Client: The target is a Cupin 2 conserved barrel domain-containing protein from Actinomycetes, with this sequence: MSERCPADPEIVEDLPIPLAVAGHHQPAPFYLTADMFGGLPVQLAGGELSALVGKPVAAPHTHPVDELYLLVSPNKGGARIEVQLDGRRHELVSPAVMRIPAGSEHCFLTLEAEVGSYCFGVLLGDRL

The starting design is a 92-residue minibinder: GKVSKKELKEFLDYLRKHGFKVKRTKRGNYRVYPSGKDAEEKGYPLAQIHAPNLTKRAFRNNIRRLKEVREFMEDPEKTMEYLERLEKELDQ

The two are predicted to dock like this:
């Protein structure tokens, strides 16, 4: 009897994968890693925000690839974050997308968030 | 191209000998953890290797990820040299 393959190669379950990342205070919850689906040029991480009001997830840090912050919430306006980008402060209100250029120092702080809000970091590459 | 089972086994054995703990998941993937006295208490994986049917591209991405976690290596100079060599071979 041959060994059974995973049920469906187009599906990955048991998410998120909590991975240790330099500069982060806790493991980052990854939903896409660069090794999925035979190799991806993209990664995606981000935790639910409502328990993170006033609590930064990371110190200012950089990536060698562009990142997009995608801020979403169940209701329009349901989440608000402050992003530091190269020393400048920006406020985002959901839904919003912000580009973090490769090499730019950044972090964010959740100011308000209803339950079910996320700031996903979409890393446009296979490096962190 | 695909990574052979022999190639993957050699890599995982290398990791186990050089300061990492490698656990197999129910679906046949592998999670790589820091080893040593602190690793079992903190319990956070550094990477997941999506097997079976691992492609060379996905494996190269795993190698690149492990190079980014230098701070968790027992012998960073030796381990980084090994990983850099593998990455070159996979970039071909």
């Amino acid at each position: 009897m041959s060994e059974r393959c995973p049920a469906d190669p187009e599906i990955v379950e048991d998410l998120p994968i909590p991975l240790a990342v330099a500069g982060h205070h806790q493991p980052a919850p990854f939903y896409l890693t660069a090794d999925m689906f035979g190799g991806l040029p993209v990664q995606l991480a981000g935790g639910e925000l409502s328990a993170l009001v006033g609590k930064p997830v990371a110190a200012p840090h950089t990536h060698p690839v562009d990142e997009l912050y995608l801020l979403v919430s169940p209701n329009k306006g349901g989440a608000r974050i402050e992003v530091q980008l190269d020393g400048r402060r920006h406020e985002l209100v959901s839904p919003a997308v912000m580009r973090i250029p490769a090499g730019s120092e950044h972090c964010f702080l959740t100011l308000e968030a209803e339950v079910g809000s996320y700031c996903f970091g979409v890393l446009l590459g296979d490096r962190l | 191209g695909k990574v052979s089972k022999k190639e993957l086994k050699e890599f995982l054995d290398y990791l186990r000998k050089h300061g990492f703990k490698v656990k197999r998941t129910k679906r046949g993937n592998y999670r790589v953890y820091p080893s040593g006295k602190d690793a079992e208490e903190k319990g956070y994986p550094l990477a997941q290797i999506h097997a079976p049917n691992l492609t060379k591209r996905a494996f190269r991405n795993n190698i690149r990820r492990l190079k980014e976690v230098r701070e968790f290596m027992e012998d960073p100079e030796k381990t980084m040299e090994y990983l850099e060599r593998l990455e070159k071979e996979l970039d071909q």

Where do they meet?

Consultant: Mostly on target loops, around Asp35 and Asp126, and along the strand from Ile17 to Leu19. The binder contributes its third helix, third strand and several loops. Every structure and binding effect here is computed rather than measured.

Client: What does the first trial, R65E, do?

Consultant: Predicted affinity falls sharply. In helix 3, Arg65 hydrogen-bonds to the backbone of target Ala20 and rests against Leu128. With glutamate, no reliable bound arrangement emerges. A shorter, negative side chain probably suits this acidic neighborhood poorly.

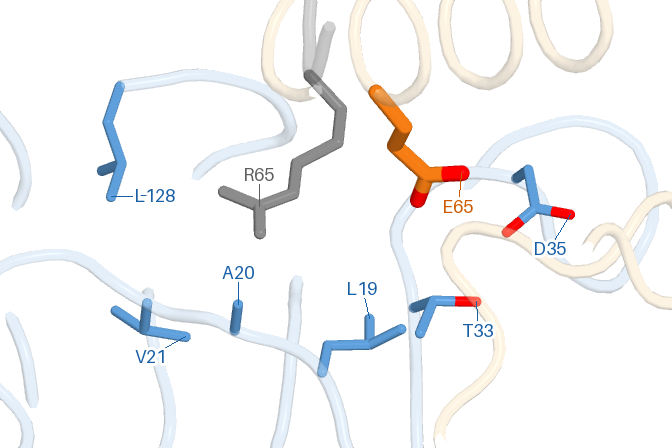
R65E near target Leu19, Ala20, Asp35 and Leu128, with the old side chain gray, the new one orange and target residues blue. Dashes in these pictures mark polar contacts in a single prediction; the discussion ignores those that don't recur across predictions.

Client: And L46V+T79V?

Consultant: The pair is predicted to bind more tightly and becomes the parent sequence, the basis for the next mutation. Position 46, in strand 3, grazes target Leu19 and Ala20 either way, while 79, in helix 4, makes no lasting contact. Binder Glu71 now meets target Ala22, perhaps through a subtle repositioning, but neither mutation can be credited alone.

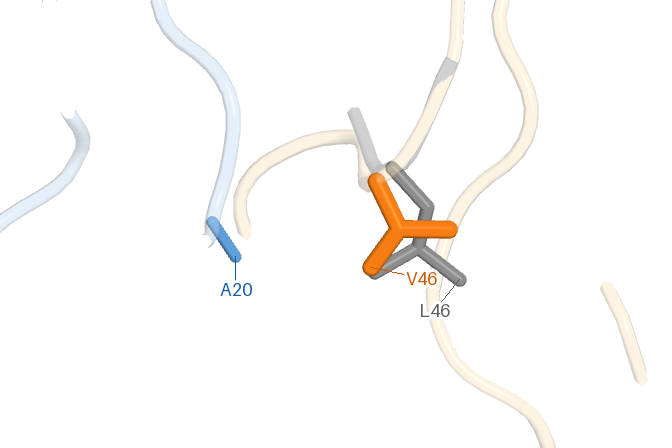
L46V beside target Ala20.

Client: What about A47V?

Consultant: Predicted affinity is about the same, so the parent sequence stays. Either side chain on strand 3 only brushes target Leu19. Binder Tyr44 and Phe72 gain contacts with target Pro18 and Ala22, without evident benefit.

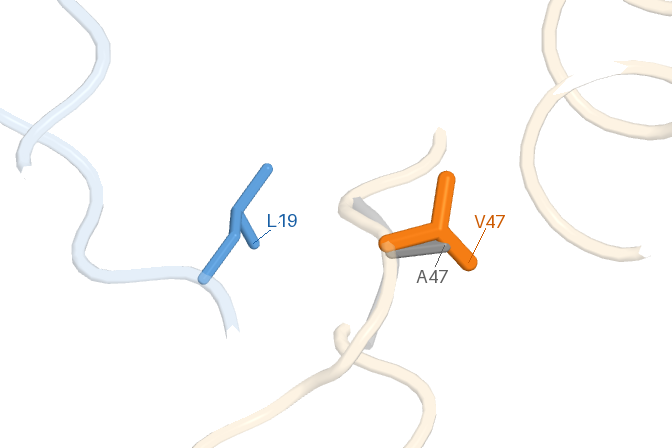
A47V beside target Leu19.

Client: How does I49V fare?

Consultant: It is expected to reduce affinity. Both residues lie at the fringe of target Asp35, but binder Gln48 loses its contact with target Ile17. Isoleucine's extra carbon may help hold strand 3 in position.

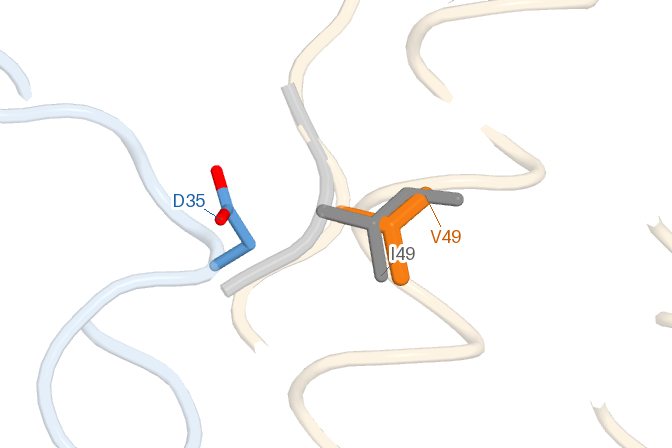
I49V beside target Asp35.

Client: What happens with E68A?

Consultant: Predicted affinity rises, and Ala68 joins the parent sequence. Glu68, in helix 3, touches target Arg127 and Leu128 and hydrogen-bonds to the latter's backbone; alanine keeps only the Leu128 contact. Binder Arg65 gives up its Ala20 hydrogen bond and settles against target Leu19 and Phe30, while Arg64 lies closer against Asp126. Removing a larger, acidic neighbor may free these arginines to fit better.

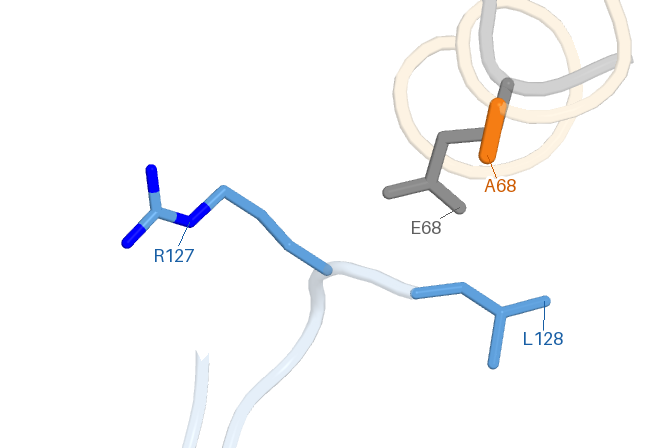
E68A beside target Arg127 and Leu128.

Client: And R57S+R64H, both in helix 3?

Consultant: Predicted affinity holds roughly level, and neither is kept. Serine only skims target Gly39, where Arg57 rests. Histidine replaces Arg64's salt bridge to target Asp126 with hydrogen bonds to Asp126 and Arg127. Binder Arg60 also loses its Asp126 salt bridge, and Ala68 its Leu128 contact. The new bonds may offset the losses.

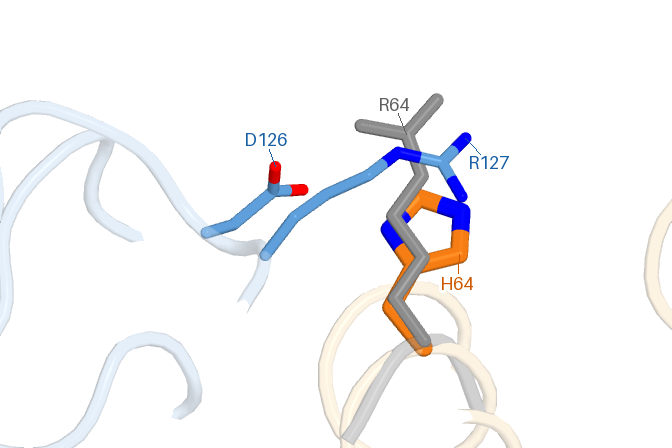
R64H beside target Asp126 and Arg127.

Client: What does R60Y do?

Consultant: This variant is predicted to bind more weakly. Arg60, in helix 3, forms a salt bridge with target Asp126, which neutral tyrosine hardly reaches. Binder Ala68 also leaves target Leu128, though Phe72 gains Ala22. The lost charge pair is a likely cause, with no replacement hydrogen bonds this time.

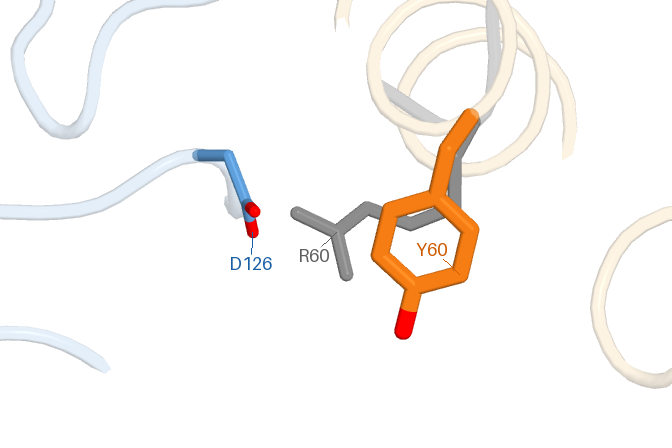
R60Y beside target Asp126.

Client: And E84D?

Consultant: Predicted affinity is essentially unchanged, so Glu84 stays. The mutation preserves the charge at a helix 4 position with no sustained target contact.

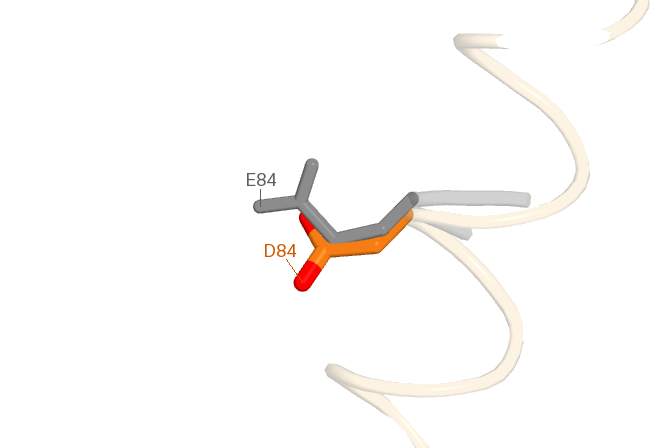
E84D, with no target residue close enough to show.

Client: What about Q48K?

Consultant: Predicted affinity falls. Lysine on strand 3 still lies against target Ile17, as glutamine does, and binder Tyr44 gains Pro18. However, binder His50 loses a hydrogen bond to target Asp35 and its close fit with Asp35 and Met36. The new charge may disturb that histidine.

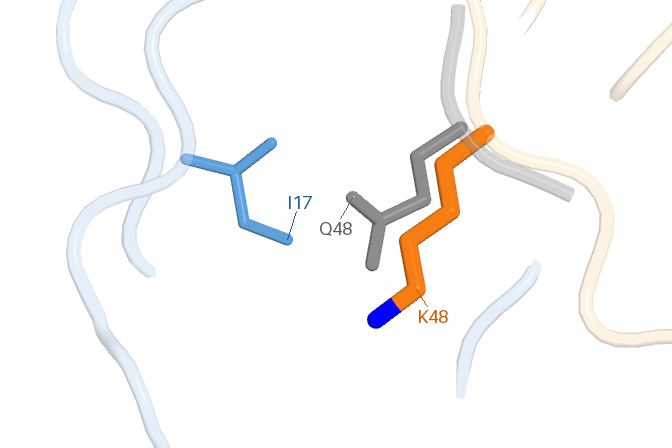
Q48K beside target Ile17.

Client: How does R31A come out?

Consultant: It is expected to leave affinity much as it is, and is not adopted. Arg31, in strand 2, has only glancing contact with target Ile17 and Pro18. Alanine loses this while binder Tyr44 picks up Pro18, so the arginine seems dispensable.

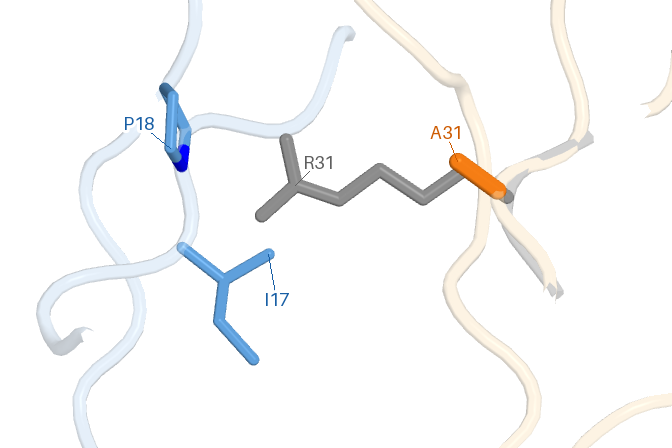
R31A near target Ile17 and Pro18.

Client: And K67L?

Consultant: It is expected to enhance affinity and enters the parent sequence. Neither residue touches the target consistently, so the contacts don't explain the gain. Leucine favors helices and might steady helix 3.

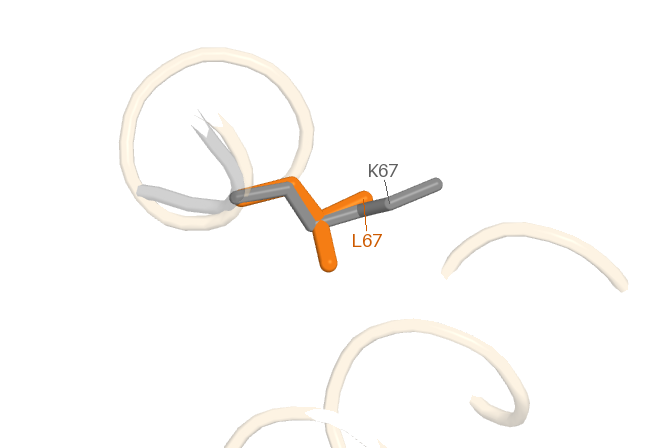
K67L, with no target residue close enough to show.

Client: What happens with N61Y?

Consultant: The design is predicted to bind more weakly. Asn61, in helix 3, hydrogen-bonds to the backbone of target Ala34 and touches Asp35 and Asp126. Tyrosine reaches further, adding Thr33, Leu128 and a hydrogen bond to Gln43, but loses the backbone bond, and binder Ala58 parts from target Gly38. The ring may wedge the helix away, so a wider footprint need not mean a better fit.

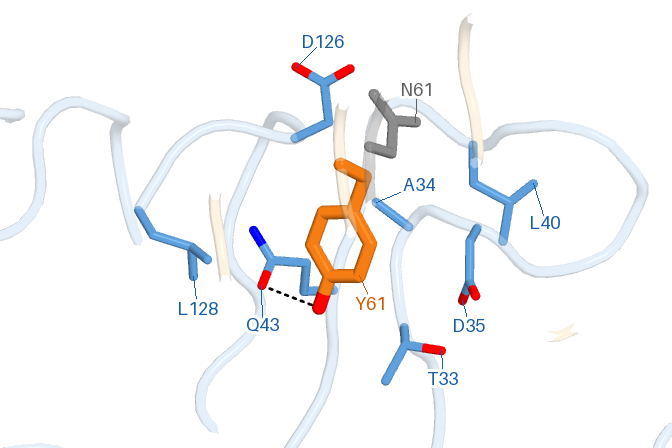
N61Y among target Thr33, Ala34, Asp35, Gln43, Asp126 and Leu128.

Client: What about P45A+H50Y, both in loops?

Consultant: Predicted affinity drops steeply. Ala45 keeps proline's backbone hydrogen bond to target Ala20 but loses Leu19. Tyr50 touches target Val12, Asp35 and Met36, yet lacks histidine's hydrogen bonds to Asp35. Binder Arg27 also loses its salt bridge to target Asp14. Either mutation could be responsible.

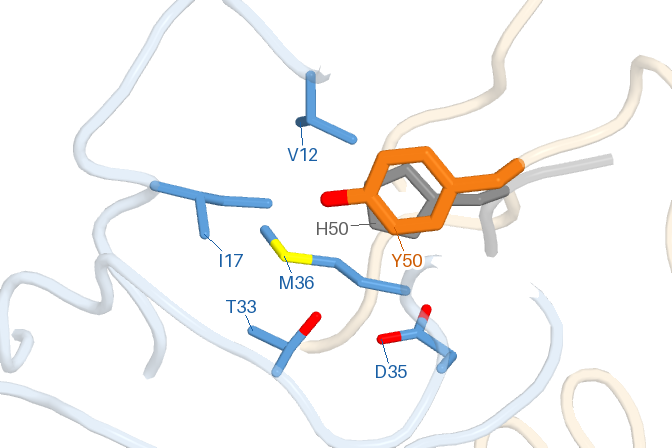
H50Y near target Val12, Asp35 and Met36.

Client: And A58F?

Consultant: It is expected to reduce affinity greatly. Ala58, in helix 3, nestles against target Asp35 and Gly38, and with phenylalanine no dependable complex is modelled. There is probably no room for a ring so near the target's backbone.

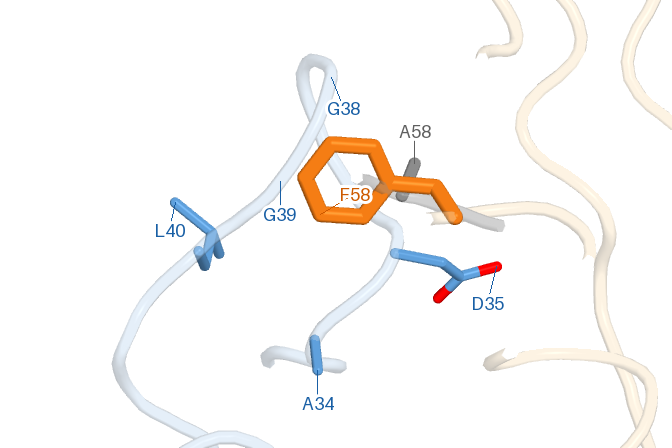
A58F beside target Asp35, Gly38 and neighboring loop residues.

Client: What does Y44F+H50S do?

Consultant: This pair is predicted to bind far more weakly. Phe44 keeps tyrosine's loop contact with target Pro27. Ser50 preserves the hydrogen bonds to target Asp35 but no longer reaches Met36. Histidine may suit this spot by supplying both polar bonding and bulk, though neither replacement for it is tested alone.

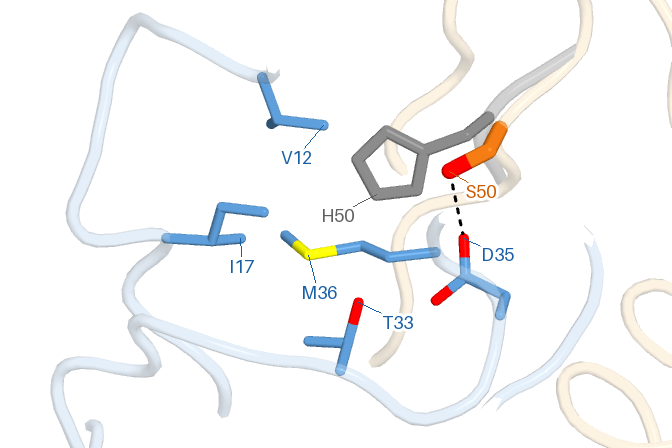
H50S near target Asp35 and Met36.

Client: And K78E?

Consultant: Predicted affinity shows no clear change, so Lys78 remains. This helix 4 position has no persistent target contact with either charge.

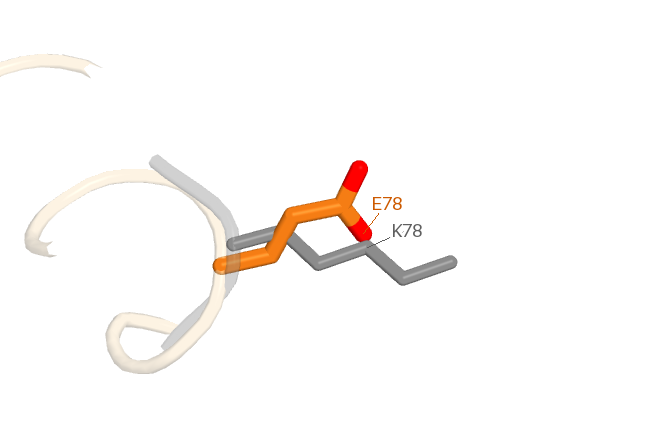
K78E, with no target residue close enough to show.

Client: Which design is best overall?

Consultant: The one carrying L46V+K67L+E68A+T79V, which is predicted to bind far more tightly than the start, with a confidently modelled interface: GKVSKKELKEFLDYLRKHGFKVKRTKRGNYRVYPSGKDAEEKGYPVAQIHAPNLTKRAFRNNIRRLLAVREFMEDPEKVMEYLERLEKELDQ

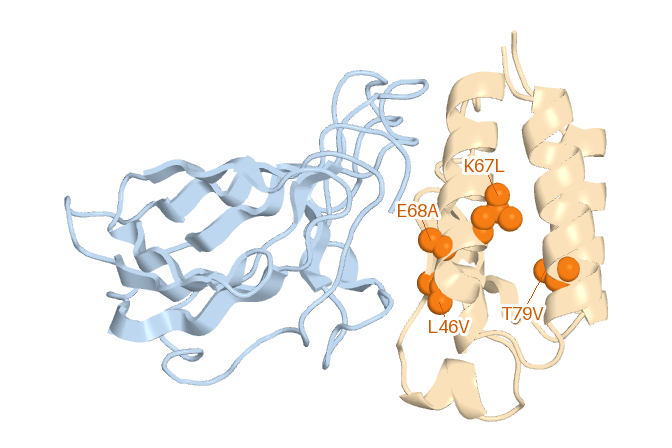
The final complex, with the target pale blue, the binder pale orange and side chains differing from the start as orange spheres.

Client: So what does this target want from a binder?

Consultant: The predictions favor a close fit around its Ala34 to Gly38 loop: a small side chain at binder position 58, a compact hydrogen-bonding Asn61 and, less certainly, His50 spanning target Asp35 and Met36. They favor Arg60 facing target Asp126, and Arg65 lying against Leu19, Phe30 and Leu128, with a small, neutral residue at 68.

Along the target's strand, binder Pro45 meets Leu19 and Gln48 meets Ile17, apparently supported by Ile49. Binder Arg27 pairs with target Glu13 and Asp14, though it is never varied. The retained Val46, Leu67 and Val79 make little or no contact, so any help is probably indirect.

The predictions argue against glutamate at 65, lysine at 48 and aromatic rings at 58, 60 or 61, even where a ring touches more of the target.